Scientist: Which surface does this nanobody cover on its target, a PqqD family protein from an Anaerolineales bacterium? Here are the sequences, each numbered sequentially, with no antibody numbering scheme.

Target: MIEQGTPKIAPEIIWRFMDDSAVVISPAGGNVRVLNGMGTIIWKMLAQEENTQSIHQYLVTHYEVSPEQAQQDLRTFLNDLTERGLLVW

Starting nanobody: QVQLVESGGGLVQAGGSLRLSCAASRRILFLESMAWFRQAPGKEREFVAKIKWNDGSTTYGDSVKGRFTISRDKGKNTVYLQMDSLKPEDTAVYYCAANIMTPTGPPTEDYAYWGQGTQVTVSS

This is the structural model for those sequences.
């Protein structure tokens, strides 16, 4: 699943980096969401069009987490973003 | 896959107390907050309480404010619900949940992880 996808931030989504947080705005619903520290890091990588394999490797390299755990959590995070209309595949 | 396991439910008389625990099987990398919900037979699932993981700030549903206290132990990946002054109306299955984005509100779709639930029964 994760190795097959090349997700991109949906074209209608507006975002800004404020302090150490990504502030993400969905114009259709007017929803404003603030990502936490780790979510902001992943958002930056998505905005630079990094693939899911690079993001996974970043997590495994920078955190005390197994490759399987990082894959599971990244998949849940990316699926959550997708369900909210923030990512397209 | 991360599992959330609730414990501490049971039968208690009105006016009594119970303490629920919910342990995550491991650290959740993107965890923003943990929450308790409950569902009584024939009713919609109801928000009970929420705690933001990093700063510990809390939010309570109106029906439990002043009687229930949510807390967490970050080292144990565990959230707690201290329930005091219990009423028969508190009878429900209590569910632990976790989200990975700042929620816009208490709707259940904001939560990516759910436990299986623990039964709390308050007798009159």
């Amino acid at each position: 699943m994760i190795e097959q996808g090349t997700p991109k931030i949906a074209p209608e989504i507006i975002w800004r980096f404020m302090d150490d947080s990504a502030v993400v705005i969905s114009p259709a619903g007017g929803n404003v969401r603030v990502l936490n520290g780790m979510g902001t890091i992943i958002w930056k990588m998505l905005a630079q069009e990094e693939n899911t394999q690079s993001i996974h490797q970043y997590l495994v390299t920078h955190y005390e987490v197994s490759p399987e755990q990082a894959q599971q959590d990244l998949r849940t995070f990316l699926n959550d973003l997708t369900e909210r209309g923030l990512l397209v595949w | 896959q991360v599992q959330l396991v609730e414990s501490g439910g049971g039968l208690v008389q009105a006016g009594g107390s119970l303490r629920l625990s919910c342990a995550a099987s491991r650290r959740i990398l993107f965890l923003e907050s943990m929450a308790w919900f409950r569902q009584a037979p024939g009713k919609e699932r109801e928000f009970v309480a929420k705690i933001k993981w990093n700063d510990g700030s809390t939010t309570y549903g109106d029906s439990v404010k002043g009687r229930f206290t949510i807390s967490r132990d970050k080292g144990k990946n565990t959230v707690y619900l201290q329930m005091d002054s219990l009423k028969p109306e508190d009878t429900a299955v209590y569910y632990c949940a976790a989200n990975i984005m700042t929620p816009t509100g208490p709707p259940t779709e904001d939560y990516a992880y759910w436990g299986q639930g623990t039964q709390v029964t308050v007798s009159s």

Colleague: It covers a short strand and the helices beside it. The binder's CDR1 lies against target M38, I42, D73 and F77, while CDR3 reaches from R33 and V34 on the strand to helical L81 and R84. The structures are computed, and every effect comes from comparing modelled interfaces rather than from measurement.

Scientist: What does the first candidate, T102→D in CDR3, do?

Colleague: It is predicted to be neutral, so the starting design remains the current lead. Threonine hydrogen-bonds to the backbone of target V34, and aspartate does so through its own backbone, which may make the side chain less important.

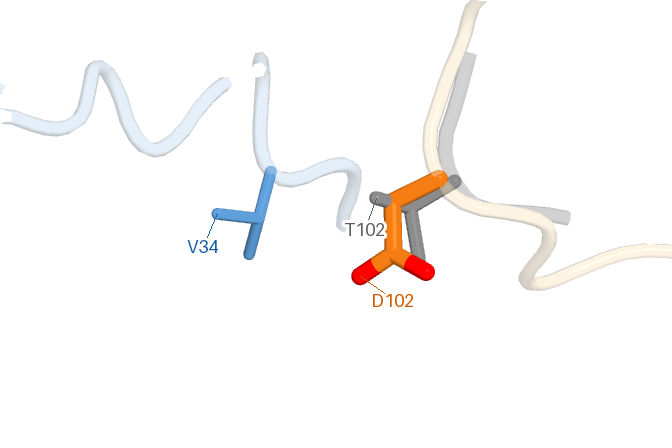
T102→D near V34, with the old side chain gray, the new one orange and target residues blue. Only one of the repeated predictions is pictured each time, with dashes for its possible hydrogen bonds; a bond that most other predictions lack is treated as absent in the text.

Scientist: And L29→Y, in CDR1?

Colleague: The modelled interface deteriorates sharply. Leucine rests against target M38 and D73, with a backbone hydrogen bond to D73. With tyrosine the binder has no reliable placement, so I can only suggest that the ring fits poorly.

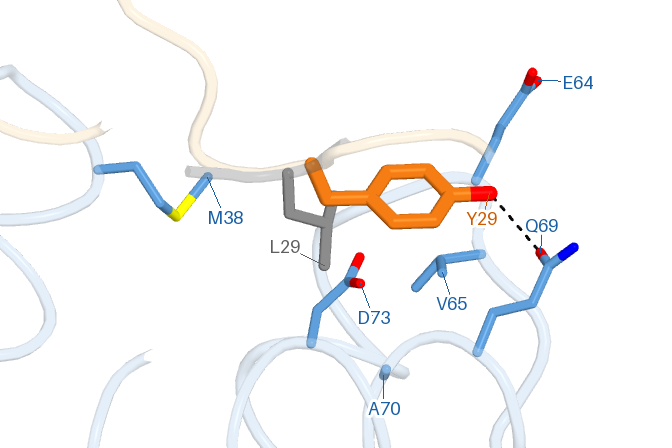
L29→Y with target M38, V65 and D73.

Scientist: How about M101→Q with Y113→H, both in CDR3?

Colleague: That candidate is predicted to bind worse. Methionine nestles among target R33, L35, L81 and R84, and tyrosine leans on T76. The new pose is uncertain. Glutamine may be too polar for those leucines, but either edit could be responsible.

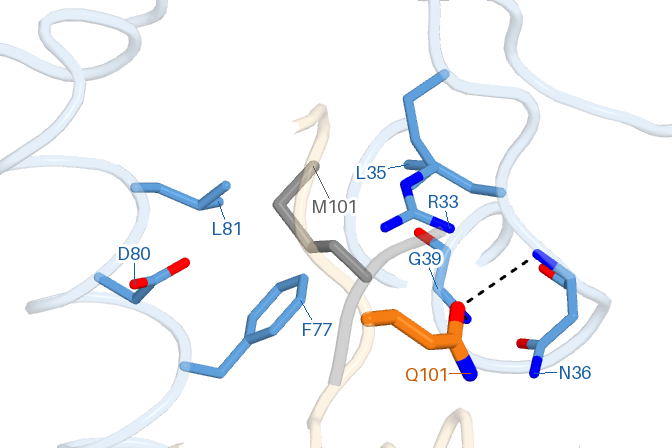
M101→Q with target R33, L35 and L81.

Scientist: What about N54→D in CDR2 with I100→L in CDR3?

Colleague: Together they are predicted to boost binding, and both enter the current lead. Asparagine has no consistent contact, while aspartate just grazes target N36. Leucine, like isoleucine, offers a nonpolar side chain to T76 and F77. Such similar contacts neither explain the gain nor show which edit supplies it.

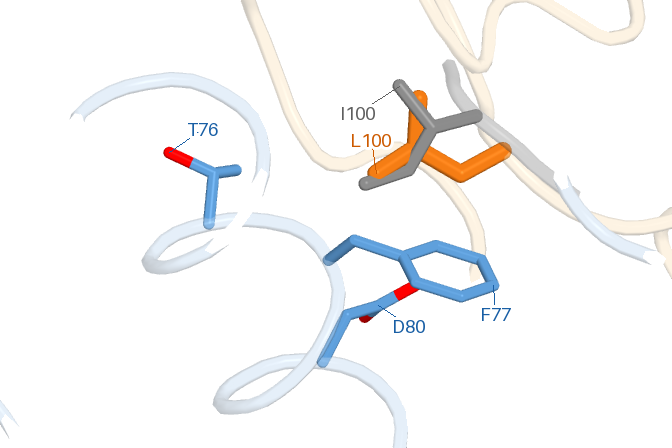
I100→L with target T76, F77 and D80.

Scientist: What happens with L29→S?

Colleague: It is predicted to be strongly deleterious. In the current lead, leucine touches target M38, V65 and D73, whereas the serine candidate cannot be placed with confidence. Since tyrosine also fares badly, the site seems to prefer a medium-sized nonpolar side chain.

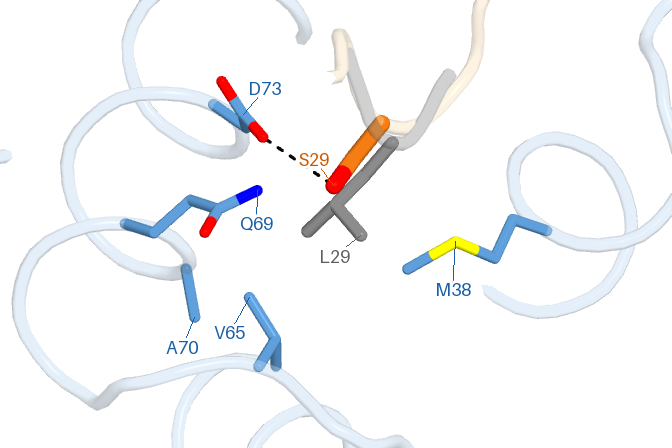
L29→S with target M38, V65 and D73.

Scientist: And R26→H, also in CDR1?

Colleague: That is predicted to diminish binding. Arginine lies along target Q69, hydrogen-bonds to Q72 and forms a salt bridge with D73. Histidine, shorter and mostly uncharged, touches and hydrogen-bonds only to Q69. Losing the charge pair is a plausible cause, though contacts elsewhere also change.

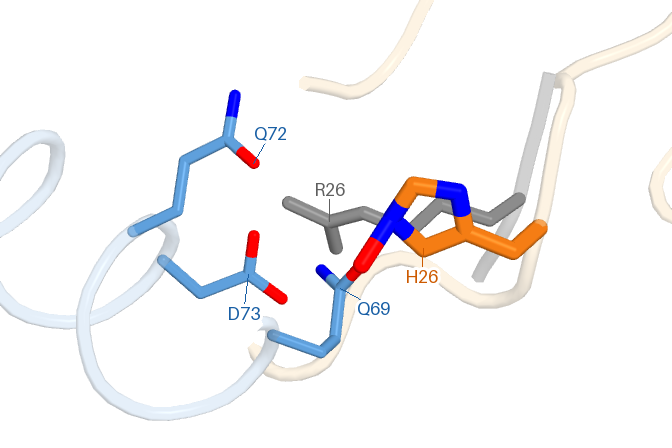
R26→H with target Q69, Q72 and D73.

Scientist: How does L29→Y fare alongside T104→V in CDR3?

Colleague: The pair is predicted to bind far worse. Leucine's contacts around target M38 and threonine's with N31 and R33 give way to an unreliable pose. Tyrosine alone has a similar effect on the starting design, so this says little about valine.

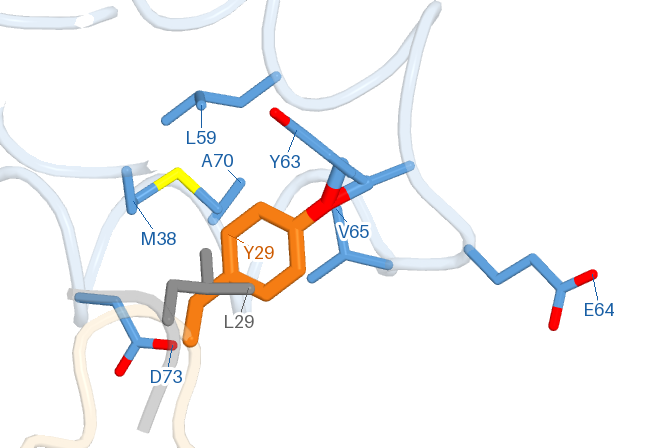
L29→Y with target M38, Y63, V65 and D73.

Scientist: What does D54→F do in CDR2?

Colleague: The modelled interface deteriorates. Both side chains only brush target N36, so the ring finds no real packing partner. Elsewhere, binder F30 loses G39, and T104 trades N31 for V32. The contacts give no clear cause.

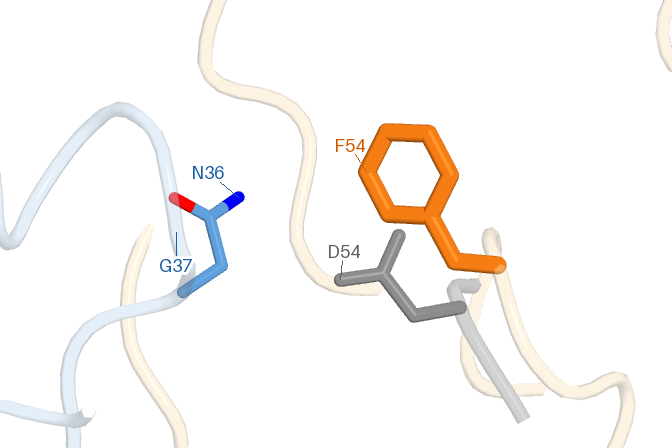
D54→F with target N36 and G37.

Scientist: And two CDR1 edits, R26→Y and L31→I?

Colleague: They are predicted to diminish binding greatly, leaving no trustworthy pose. Tyrosine cannot reproduce arginine's salt bridge with target D73. Isoleucine branches close to the backbone, which might disturb the hydrogen bond L31 makes with N36. Their effects cannot be separated.

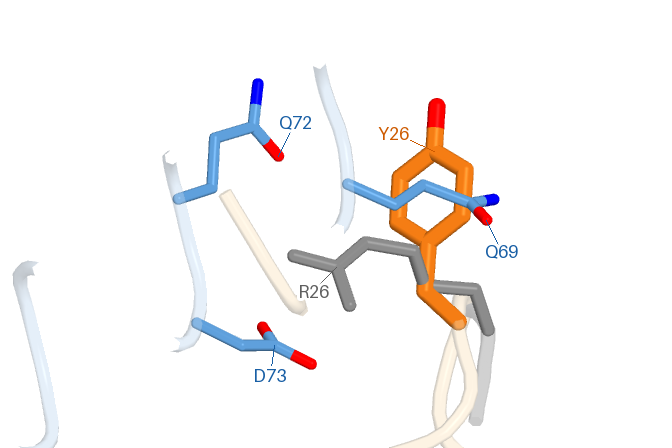
R26→Y, laid onto the earlier design's pose, with target Q69, Q72 and D73.

Scientist: What about F30→Y in CDR1 with L100→S in CDR3?

Colleague: This candidate is predicted to bind much worse. Phenylalanine fills a pocket lined by target M38, I42, L59, L74 and F77, while leucine covers T76 and F77. The new pose is doubtful, but both edits bring a hydroxyl to largely oily surroundings, and either could be costly.

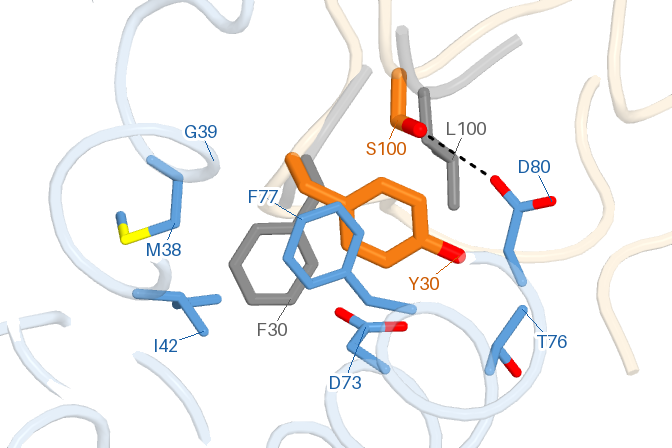
F30→Y and L100→S with target M38, I42, T76 and F77.

Scientist: How do T104→S and A112→L fare in CDR3?

Colleague: They are predicted to be beneficial, and both join the current lead. Threonine touches target N31 and R33; serine instead sits against V32 and pairs backbones with it. Leucine reaches D80, where alanine has no lasting contact. Either gain might outweigh the lost contacts with T76 and binder F30's lost hydrogen bond to N36.

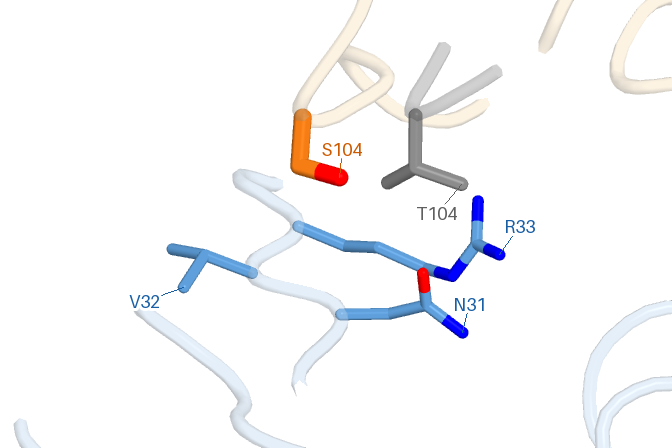
T104→S with target N31, V32 and R33.

Scientist: And M101→E on its own?

Colleague: A large drop in binding is predicted. Glutamate keeps target L35 and hydrogen-bonds to N36 and the G39 backbone, but gives up methionine's contacts with R33, L81 and R84. The new bonds apparently cannot repay the lost packing and the cost of shielding a charge from water.

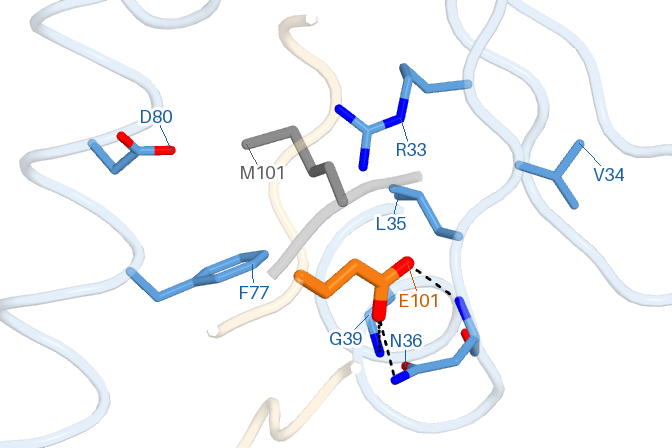
M101→E with target L35, N36 and G39.

Scientist: What about F30→L with the CDR3 edit D110→R?

Colleague: The modelled interface deteriorates severely, and the binder shifts. Leucine retains target M38, I42 and F77 but loses the rest of phenylalanine's pocket. Aspartate forms salt bridges with R33 and R84; arginine pairs with D80 and E83 instead, while bringing positive charge close to R84. Both underfilling and repulsion could contribute.

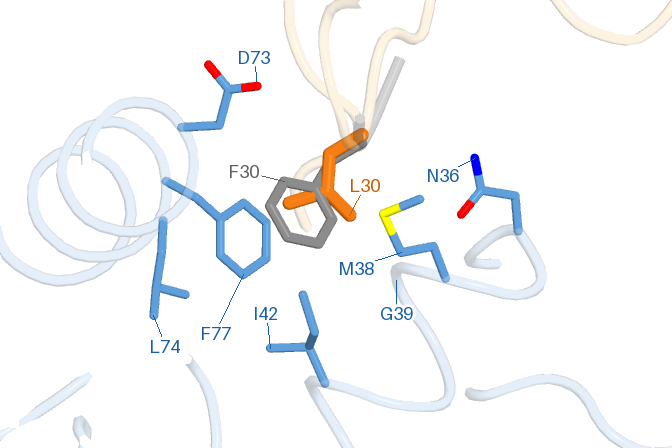
F30→L with target M38, I42, L74 and F77.

Scientist: And Y113→L, at the end of CDR3?

Colleague: Predicted binding is essentially unchanged, so the current lead keeps tyrosine. It only skims target T76 by now, and leucine makes no regular contact, while binder L100 regains T76. The position looks peripheral.

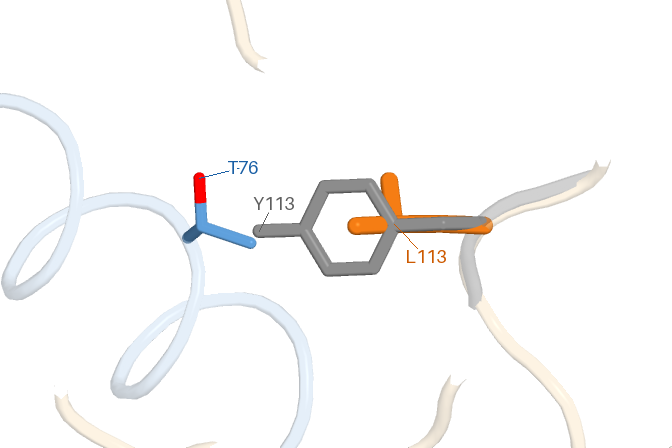
Y113→L with target T76.

Scientist: What does L31→F do in CDR1?

Colleague: It is predicted to be highly deleterious. Both residues hydrogen-bond to target N36 through the backbone, and binder E32 even gains contact with N36, so the contacts don't account for this. Perhaps the ring strains the loop.

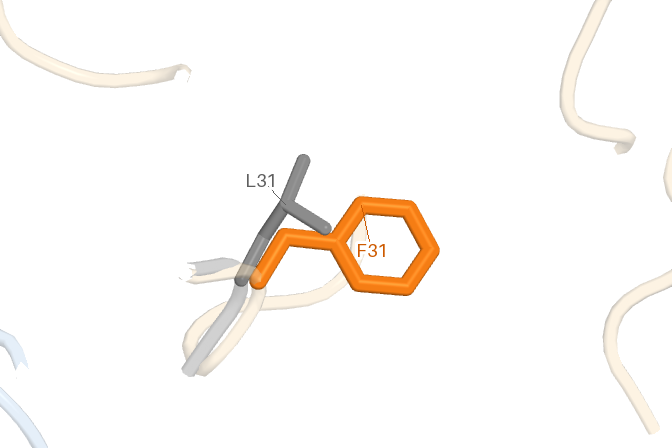
L31→F, with no target residue close enough to be drawn.

Scientist: How about M101→D?

Colleague: That is predicted to bind worse. Aspartate keeps target L35 and hydrogen-bonds to N36 and G39, but loses methionine's R33, L81 and R84. The binder shifts, breaking T102's backbone pairing with V34 and D110's salt bridge with R84. As with glutamate, an acid seems a poor substitute for nonpolar packing.

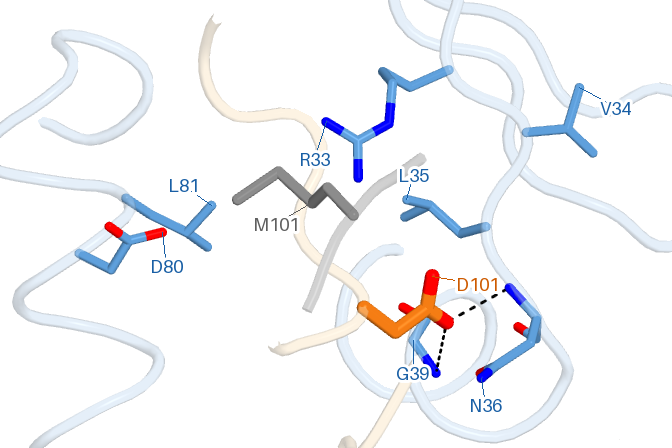
M101→D with target L35, N36 and G39.

Scientist: And E32→T, in CDR1?

Colleague: The modelled interface improves, and this becomes the current lead. Glutamate hardly reaches target V34 and N36, whereas threonine settles against L35 and N36, and binder L29 gains a backbone hydrogen bond to N36. A compact, uncharged side chain may let the loop seat more closely.

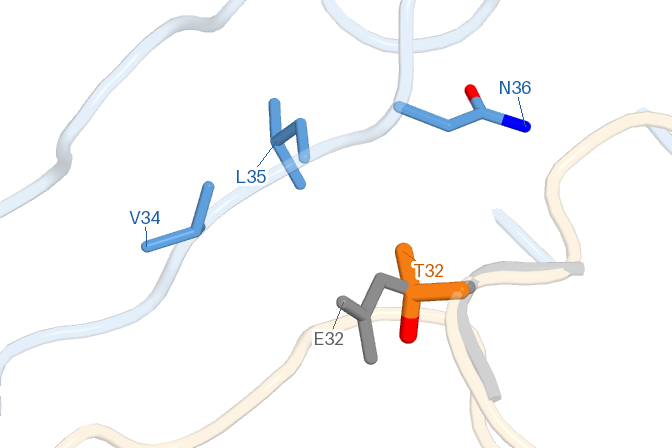
E32→T with target V34, L35 and N36.

Scientist: Which design comes out best overall?

Colleague: That last candidate, carrying E32→T, N54→D, I100→L, T104→S and A112→L. It is predicted to bind far better than the starting design, with a confidently modelled interface.

Final nanobody: QVQLVESGGGLVQAGGSLRLSCAASRRILFLTSMAWFRQAPGKEREFVAKIKWDDGSTTYGDSVKGRFTISRDKGKNTVYLQMDSLKPEDTAVYYCAANLMTPSGPPTEDYLYWGQGTQVTVSS

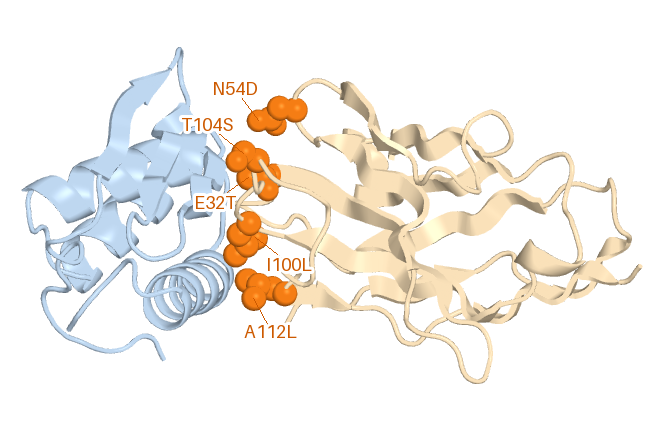
The final complex, with the target pale blue, the binder pale orange and side chains that differ from the start as orange spheres.

Scientist: So what does this target want from a binder?

Colleague: The predictions favor a nonpolar core: binder L29 against target M38 and V65, F30 in the pocket around I42 and F77, L100 on T76 and F77, and M101 between L35 and L81. Around it they favor complementary charges, with binder R26 facing D73 and D110 facing R33 and R84. CDR1 backbone bonds hold N36, with a compact T32 alongside, while T102 and S104 pair with the target strand and L112 reaches D80. The preferences at 30, 100, 104, 110 and 112 are less certain, since those positions change only in pairs.

The predictions disfavor tyrosine or serine at binder position 29, acids at 101, phenylalanine at 31 or 54, and giving up arginine at 26. Positions 102 and 113 appear more forgiving, and new hydrogen bonds seem a poor trade for well-fitted nonpolar packing.